Side-chain choices for a nanobody against a carrier domain-containing protein

The site on this carrier domain-containing protein poses a mixed chemical problem. Leucines and aromatic rings lie among threonines, a serine, a glutamate and glycines, spread over helices and loops. A binder has to cover the nonpolar carbon without leaving buried hydroxyls and backbone groups short of hydrogen-bond partners.

The target sequence: MASDRDELINQLTEFIQERLLAEPDAQGIAPDTPLLEWGILTSINTAQLLTFIRDELGTNIPPTELTGTNFQNLDSITDLLLSLRTPAH

The starting design, a 116-residue nanobody (VHH): QLQLVESGGGLVQAGGSMRLSCAASGTIGDYSVGWHRQAPGKQRELVAKILIIFWDYDDSVKGRFTISRDNTKNTVYLQMNSLKVEDTAVYYCAALLHRPGGEEYWGQGTQVTVSS

Predicted complex (target, then binder):
């Protein structure tokens, strides 16, 4: 049975790989892939990612948490989202 | 070739505020733009940076300094509040392009002096 963390990483991985990158020959991204340092997140797809997180994952990230540290990779994004969520009933 | 010009430095009393500007000669959209400072006899240290909408601060300035950008003017700002004597330094604007072979650009620096 997958943990909430593992499921969230899978949802984010699927979104980024299938909906943002849309490259059939793209290498998979890993939880530690540097999304900012490798330029995977850009101005346009960052807006799409934040919209996905808000609308489909139900989490609104406060401006105080929009840090490079929090968004450097999927591991850090997932940890932020878990810290912001109330556990589902 | 990107050119960066800092402005806004000067003398200020401890506890006061100051706003630095870094005007770029071209688009800074995907550049990581940051402020570094160098006090006499010390190494240059990162103060704050912004990439896209994502920011990072050195622990010594968190809660006191705010970085922001205005893409319509290709300008990055550093709002400095609750200034301390230890903030005295030459402040440099720098821009880094995140890609292989990425270039690094530096401004000439602006002096910030905080008097007790």
């Amino acid at each position: 049975m997958a943990s909430d963390r593992d499921e969230l990483i899978n949802q984010l991985t699927e979104f980024i790989q299938e909906r943002l990158l849309a490259e059939p020959d793209a290498q998979g991204i890993a939880p530690d892939t540097p999304l900012l340092e490798w330029g995977i997140l850009t101005s346009i797809n960052t807006a799409q990612l934040l919209t996905f997180i808000r609308d489909e994952l139900g989490t609104n990230i406060p401006p105080t948490e929009l840090t490079g540290t929090n968004f450097q990779n999927l591991d850090s994004i997932t940890d932020l989202l878990l810290s912001l969520r109330t556990p589902a009933h | 070739q990107l050119q960066l010009v800092e402005s806004g430095g000067g003398l200020v009393q401890a506890g006061g505020s100051m706003r630095l500007s870094c005007a770029a000669s071209g688009t800074i959209g995907d550049y990581s733009v940051g402020w570094h400072r160098q006090a006499p006899g010390k190494q240059r240290e990162l103060v704050a940076k912004i990439l896209i909408i994502f920011w990072d601060y050195d622990d010594s300035v968190k809660g006191r300094f705010t970085i922001s950008r205005d893409n319509t003017k290709n300008t990055v700002y550093l709002q400095m509040n609750s200034l301390k004597v230890e903030d005295t330094a030459v402040y440099y604007c720098a821009a880094l392009l995140h890609r292989p072979g990425g270039e690094e650009y530096w401004g000439q620096g602006t002096q910030v002096t905080v008097s007790s």

Numbering runs sequentially along each chain and follows no antibody scheme. All structures and outcomes here are computed predictions, and none has been checked by experiment.

The starting interface runs through CDR2. Binder L51 lies against target L36, binder I52 against target T42 and S43, and binder I53 against target T46 and L66. Binder F54, W55 and D56 meet the target around its L66 to T69 stretch. Each variant is made from the best design so far, the incumbent, and compared with it.

Benchmarked against the starting design, the I52T variant ranks lower for predicted binding. The isoleucine rests against target T42 and S43. Threonine keeps the branched shape but is smaller and more polar, so it may cover that patch less well. The variant has no reliable modelled placement to confirm this, and I52 stays.

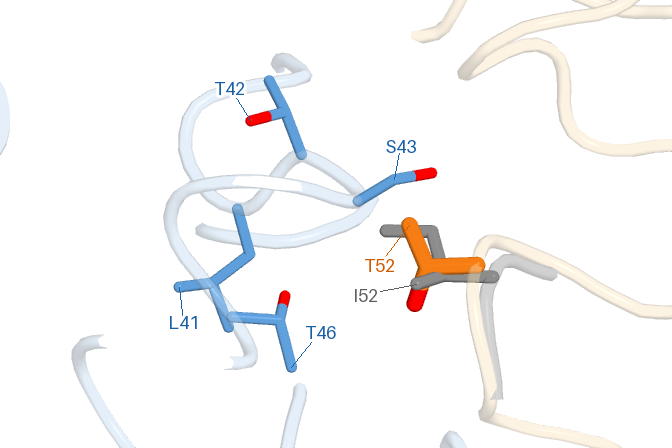
I52T beside target L41, T42, S43 and T46, with the old side chain in gray, the new one in orange and target residues in blue. Only one of the repeated predictions is pictured each time, with dashes for its possible hydrogen bonds; some don't hold up in repeat predictions, and the text doesn't count them.

In the W55I variant, the binder's predicted hold on the target is stronger. The tryptophan leans on target T64 and T67 and hydrogen-bonds to the backbone of L66 and G68. Isoleucine retains only the main-chain hydrogen bond with target L66, while binder H98 in CDR3 gains contact with target E37. Removing the bulky ring may let the nanobody settle better as a whole, even as local contacts are lost. W55I is carried forward.

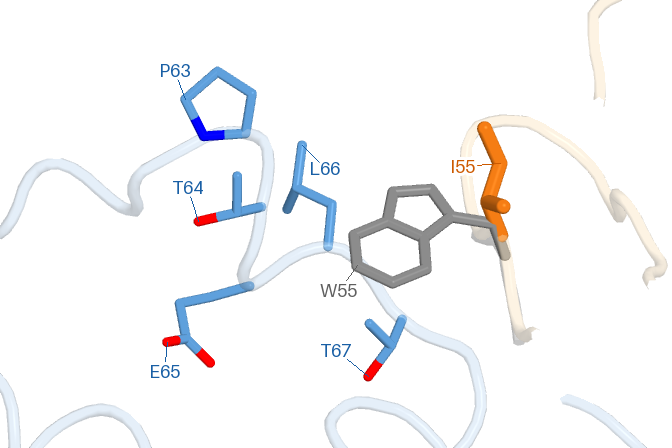
W55I with target P63, T64, E65, L66 and T67.

On this new background, the predicted effect of I52T on binding is negative. Here the isoleucine reaches target T46 as well as T42 and S43, whereas threonine meets only T42 and S43. The shorter side chain appears to give up packing without earning a hydrogen bond in return.

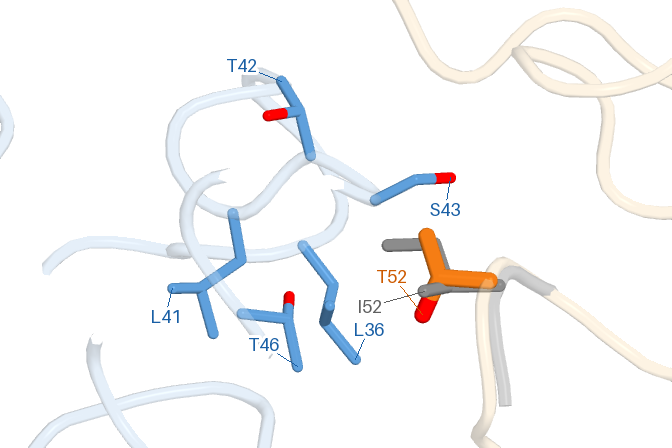
I52T with target L36, L41, T42, S43 and T46.

Owing to F54Y, the modelled complex weakens greatly. The phenylalanine sits among target L36, T46, L66, T67 and F71, whose leucine side chains, threonine methyls and aromatic ring suit a nonpolar partner. The variant cannot be placed with confidence, but a plausible reading is that tyrosine's hydroxyl finds neither room nor a hydrogen-bond partner there.

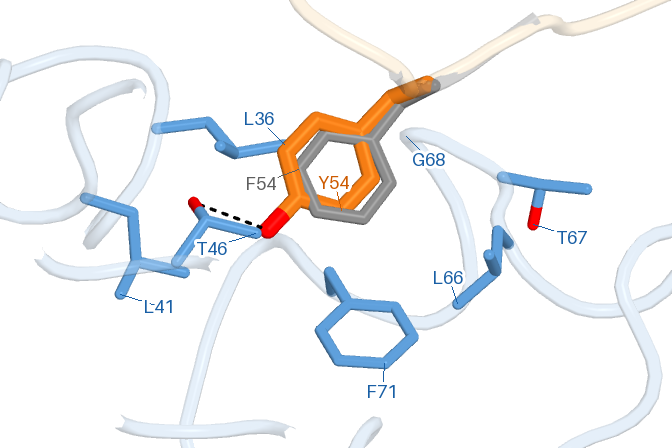
F54Y among target L36, L41, T46, L66, T67, G68 and F71.

With D56Y, predicted target engagement is sharply reduced relative to the incumbent. The aspartate touches target T67 and hydrogen-bonds to the backbone of G68 and T69 and to the T69 side chain. A compact carboxylate is well suited to gathering neighbouring amide and hydroxyl donors. Tyrosine probably cannot reproduce that arrangement, and no dependable bound structure emerges.

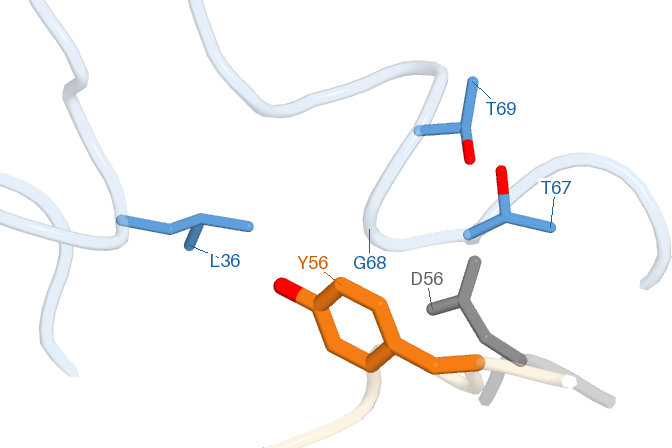
D56Y near target L36, T67, G68 and T69.

F54T yields a binder that is expected to grip the target far less firmly than the incumbent. Its position on the target is uncertain. A small, polar threonine presumably cannot span the space that the phenyl ring fills between target L36, L66 and F71.

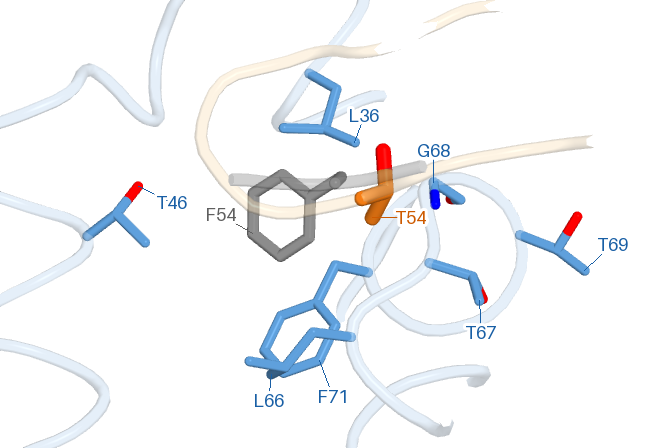
F54T, overlaid on the earlier design's pose, with target L36, T46, L66, T67, G68, T69 and F71.

Set against the incumbent, the D30Y variant ranks far lower for predicted binding. This CDR1 aspartate only grazes target S43, and the tyrosine variant has no trustworthy placement. So slight a contact does not explain so large a loss, although the charge or the shape of CDR1 could matter indirectly.

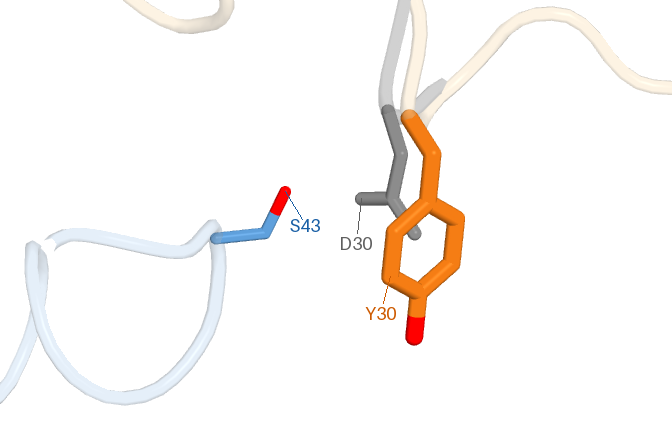
D30Y, overlaid on the earlier design's pose, next to target S43.

In the F54W variant, the computed hold on the target is much weaker. Tryptophan is still aromatic, but its larger ring system may not fit where phenylalanine nestles against target L36, T46, L66, T67 and F71. No convincing binding mode is found, so aromatic character alone seems insufficient.

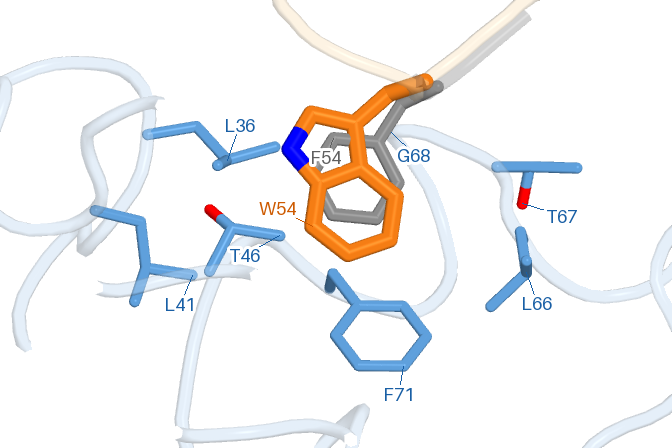
F54W among target L36, L41, T46, L66, T67, G68 and F71.

The predicted effect of F54M on binding is strongly negative. Methionine offers the same target pocket a nonpolar side chain, but a flexible one with no flat face. The bound arrangement is again unresolved. Taken with the earlier substitutions, this suggests that the pocket selects for shape as well as hydrophobicity.

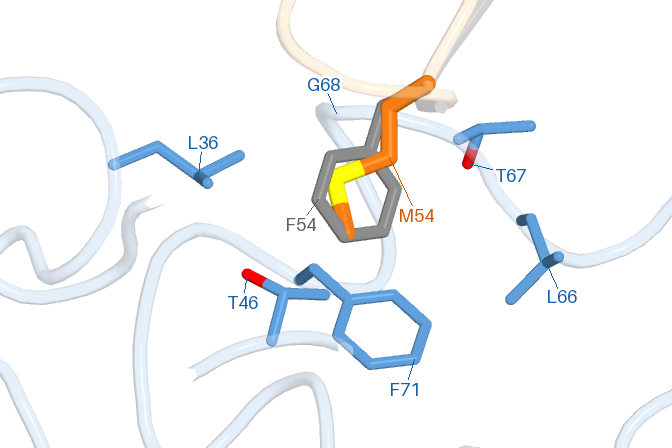
F54M among target L36, T46, L66, T67, G68 and F71.

Owing to H98P, the modelled complex strengthens greatly. The CDR3 histidine rests against target E37, and with proline that contact gives way to a main-chain hydrogen bond with target G39. Proline has no amide hydrogen, so its carbonyl must be the acceptor. Its ring restricts the backbone and may hold CDR3 in a shape that presents this carbonyl well. The incumbent is now W55I/H98P.

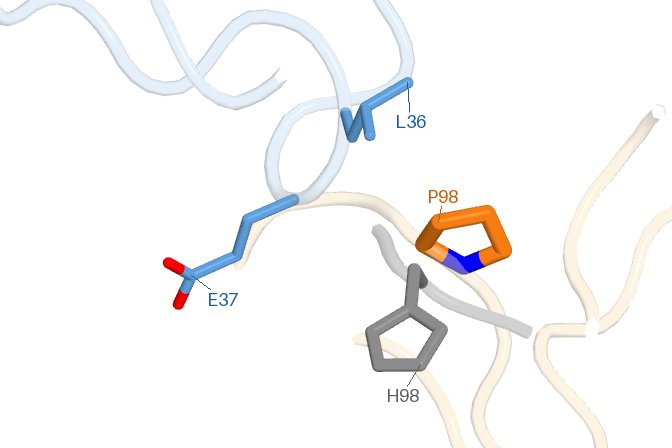
H98P beside target L36 and E37.

With I55F, predicted engagement falls far below that of the incumbent. Both residues make the main-chain hydrogen bond with target L66, and binder I52 even gains contact with target L41, so the contacts do not account for the drop. Since isoleucine also outranks tryptophan here, the position may prefer a compact, branched side chain to a ring.

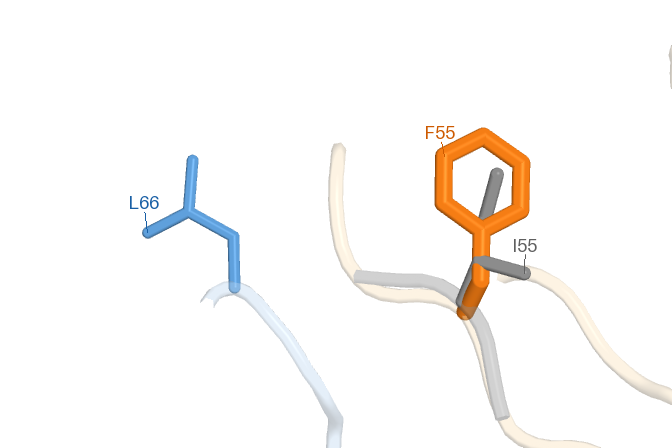
I55F next to target L66.

F54L yields a binder predicted to grip the target much less firmly than the incumbent. Leucine still meets target L36, L66, T67 and F71, but it loses T46 and picks up G68. It thus occupies roughly the same place, yet probably fills it less completely than a flat ring does.

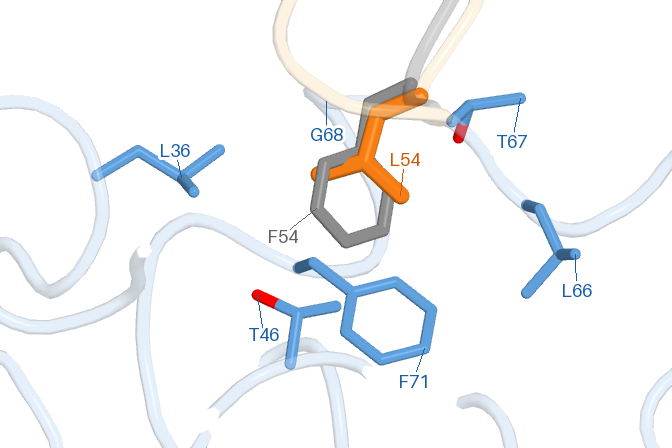
F54L among target L36, T46, L66, T67, G68 and F71.

Benchmarked against the W55I/H98P incumbent, F54Y ranks far lower for predicted binding. As before, phenylalanine's fit among target L36, T46, L66, T67 and F71 gives way to a complex that cannot be modelled reliably. The improved CDR3 apparently does not offset the cost of the added hydroxyl.

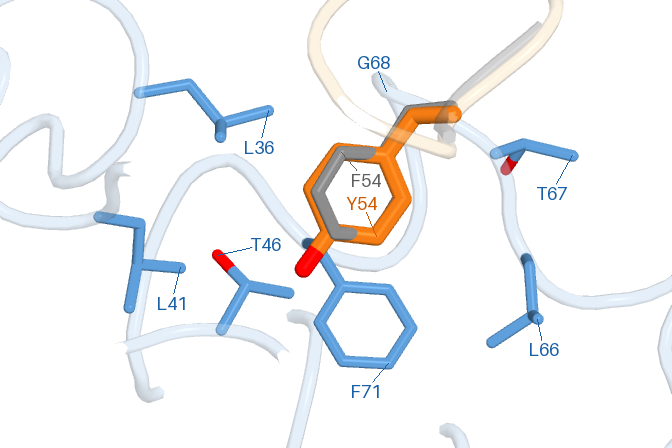
F54Y with target L36, L41, T46, L66, T67, G68 and F71.

In the I52N variant, the predicted hold on the target is about unchanged. Asparagine keeps the contact with target S43, loses T42 and forms a hydrogen bond to T46, while binder I53 gains contact with target L66. These gains may repay the lost packing, which would explain why asparagine is tolerated and threonine is not. With no clear advantage on offer, the incumbent keeps I52.

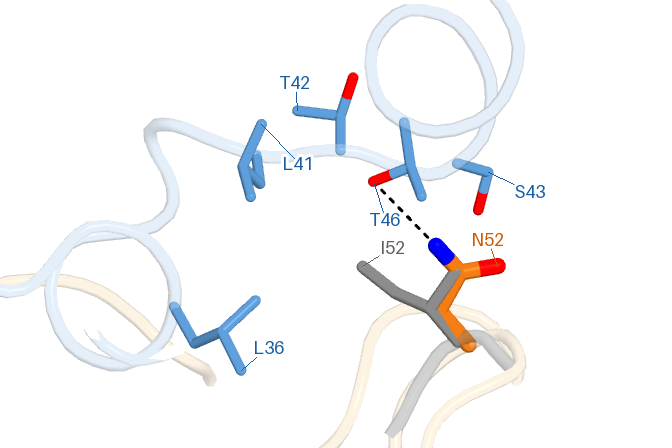
I52N with target L36, L41, T42, S43 and T46.

The computed effect of R99W on binding is strongly negative. The CDR3 arginine makes a main-chain hydrogen bond with target E37, which tryptophan trades for contact with target W38. Binder P98 also loses its bond to target G39, and binder P100 no longer rests on target W38. The new ring seems to displace the loop, and an added contact between binder I52 and target L41 does not make up for it.

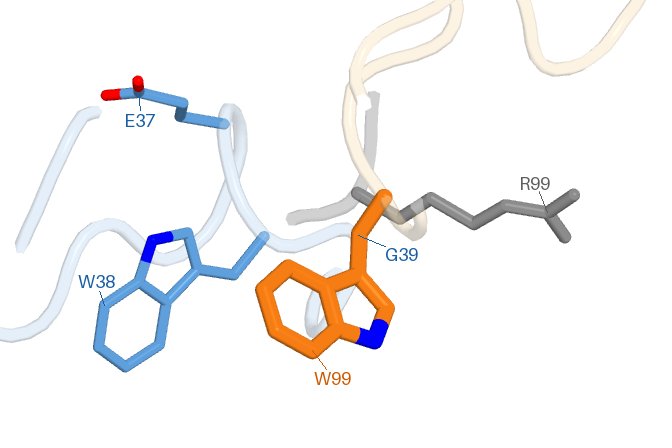
R99W beside target E37, W38 and G39.

Owing to R99N, the modelled complex weakens markedly. The main-chain hydrogen bond with target E37 survives, so the contacts leave this result unexplained. One possibility is that arginine's positive charge is useful near that glutamate, since both asparagine and tryptophan remove it, but no salt bridge is seen.

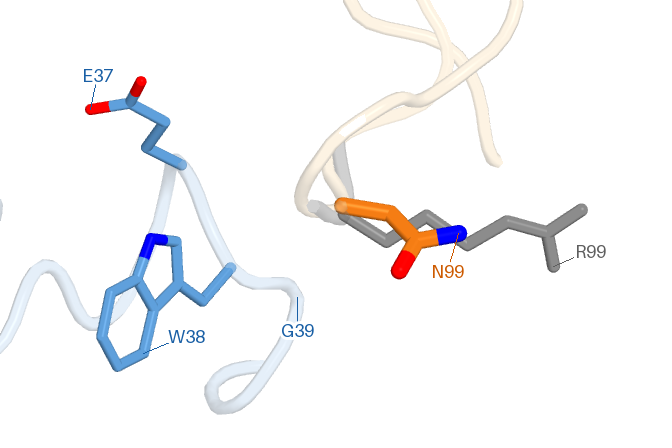
R99N beside target E37, W38 and G39.

With P100A, expected target engagement is greatly reduced relative to the incumbent. This CDR3 proline lies against target W38, a common and favorable pairing of rings. Alanine loses that contact and merely brushes target E37. It probably also leaves the loop more flexible.

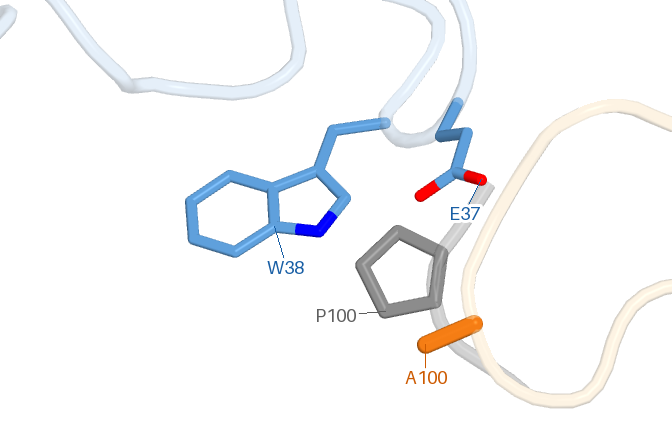
P100A near target E37 and W38.

P100W yields a binder that is predicted to grip far less firmly than the incumbent. Despite its size, tryptophan finds no lasting contact with the target, so the packing against target W38 is lost. Binder I53 gains contact with target L66, to no net benefit. With both a smaller and a larger residue faring badly, proline's particular geometry looks important.

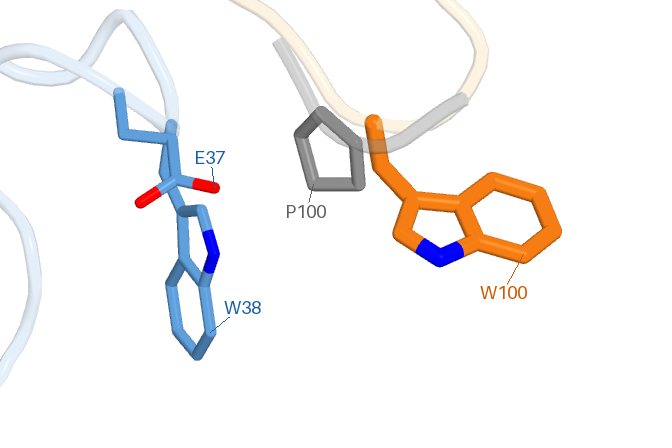
P100W near target E37 and W38.

The best design overall is W55I/H98P, which ranks far above the start for predicted binding and has a modelled interface of moderate confidence. Its sequence: QLQLVESGGGLVQAGGSMRLSCAASGTIGDYSVGWHRQAPGKQRELVAKILIIFIDYDDSVKGRFTISRDNTKNTVYLQMNSLKVEDTAVYYCAALLPRPGGEEYWGQGTQVTVSS

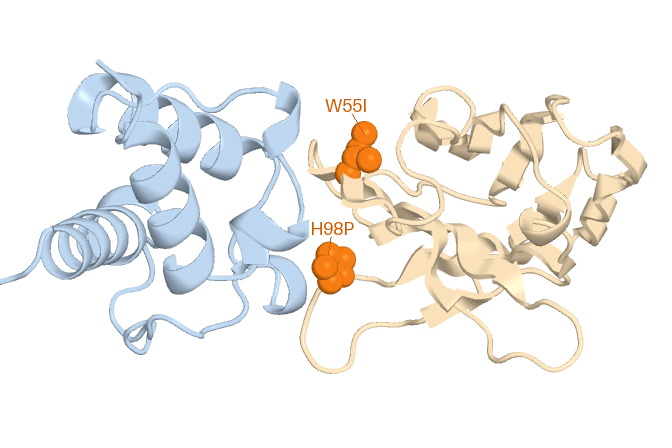
The whole final complex, with the target in pale blue, the binder in pale orange and the W55I/H98P side chains as orange spheres.

For this target, the predictions favor a CDR2 built around F54 and D56. Binder position 54 wants a plain phenyl ring among target L36, T46, L66, T67 and F71, and tyrosine, tryptophan, methionine, leucine and threonine all do much worse. Position 56 is well served by a small carboxylate that hydrogen-bonds to target G68 and T69. Between them, isoleucine is preferred to phenylalanine or tryptophan at 55, where the backbone bonds to target L66. Binder position 52 accepts isoleucine or a hydrogen-bonding asparagine, with threonine disfavored. Binder L51 and I53 add nonpolar contact, though no variant tests them.

In CDR3, the predictions favor P98, R99 and P100, which respectively bond to the backbone of target G39, bond to the backbone of target E37 and rest on target W38. They argue for keeping the prolines and the arginine, for retaining D30 in CDR1, and against adding large aromatic rings simply to bury more surface.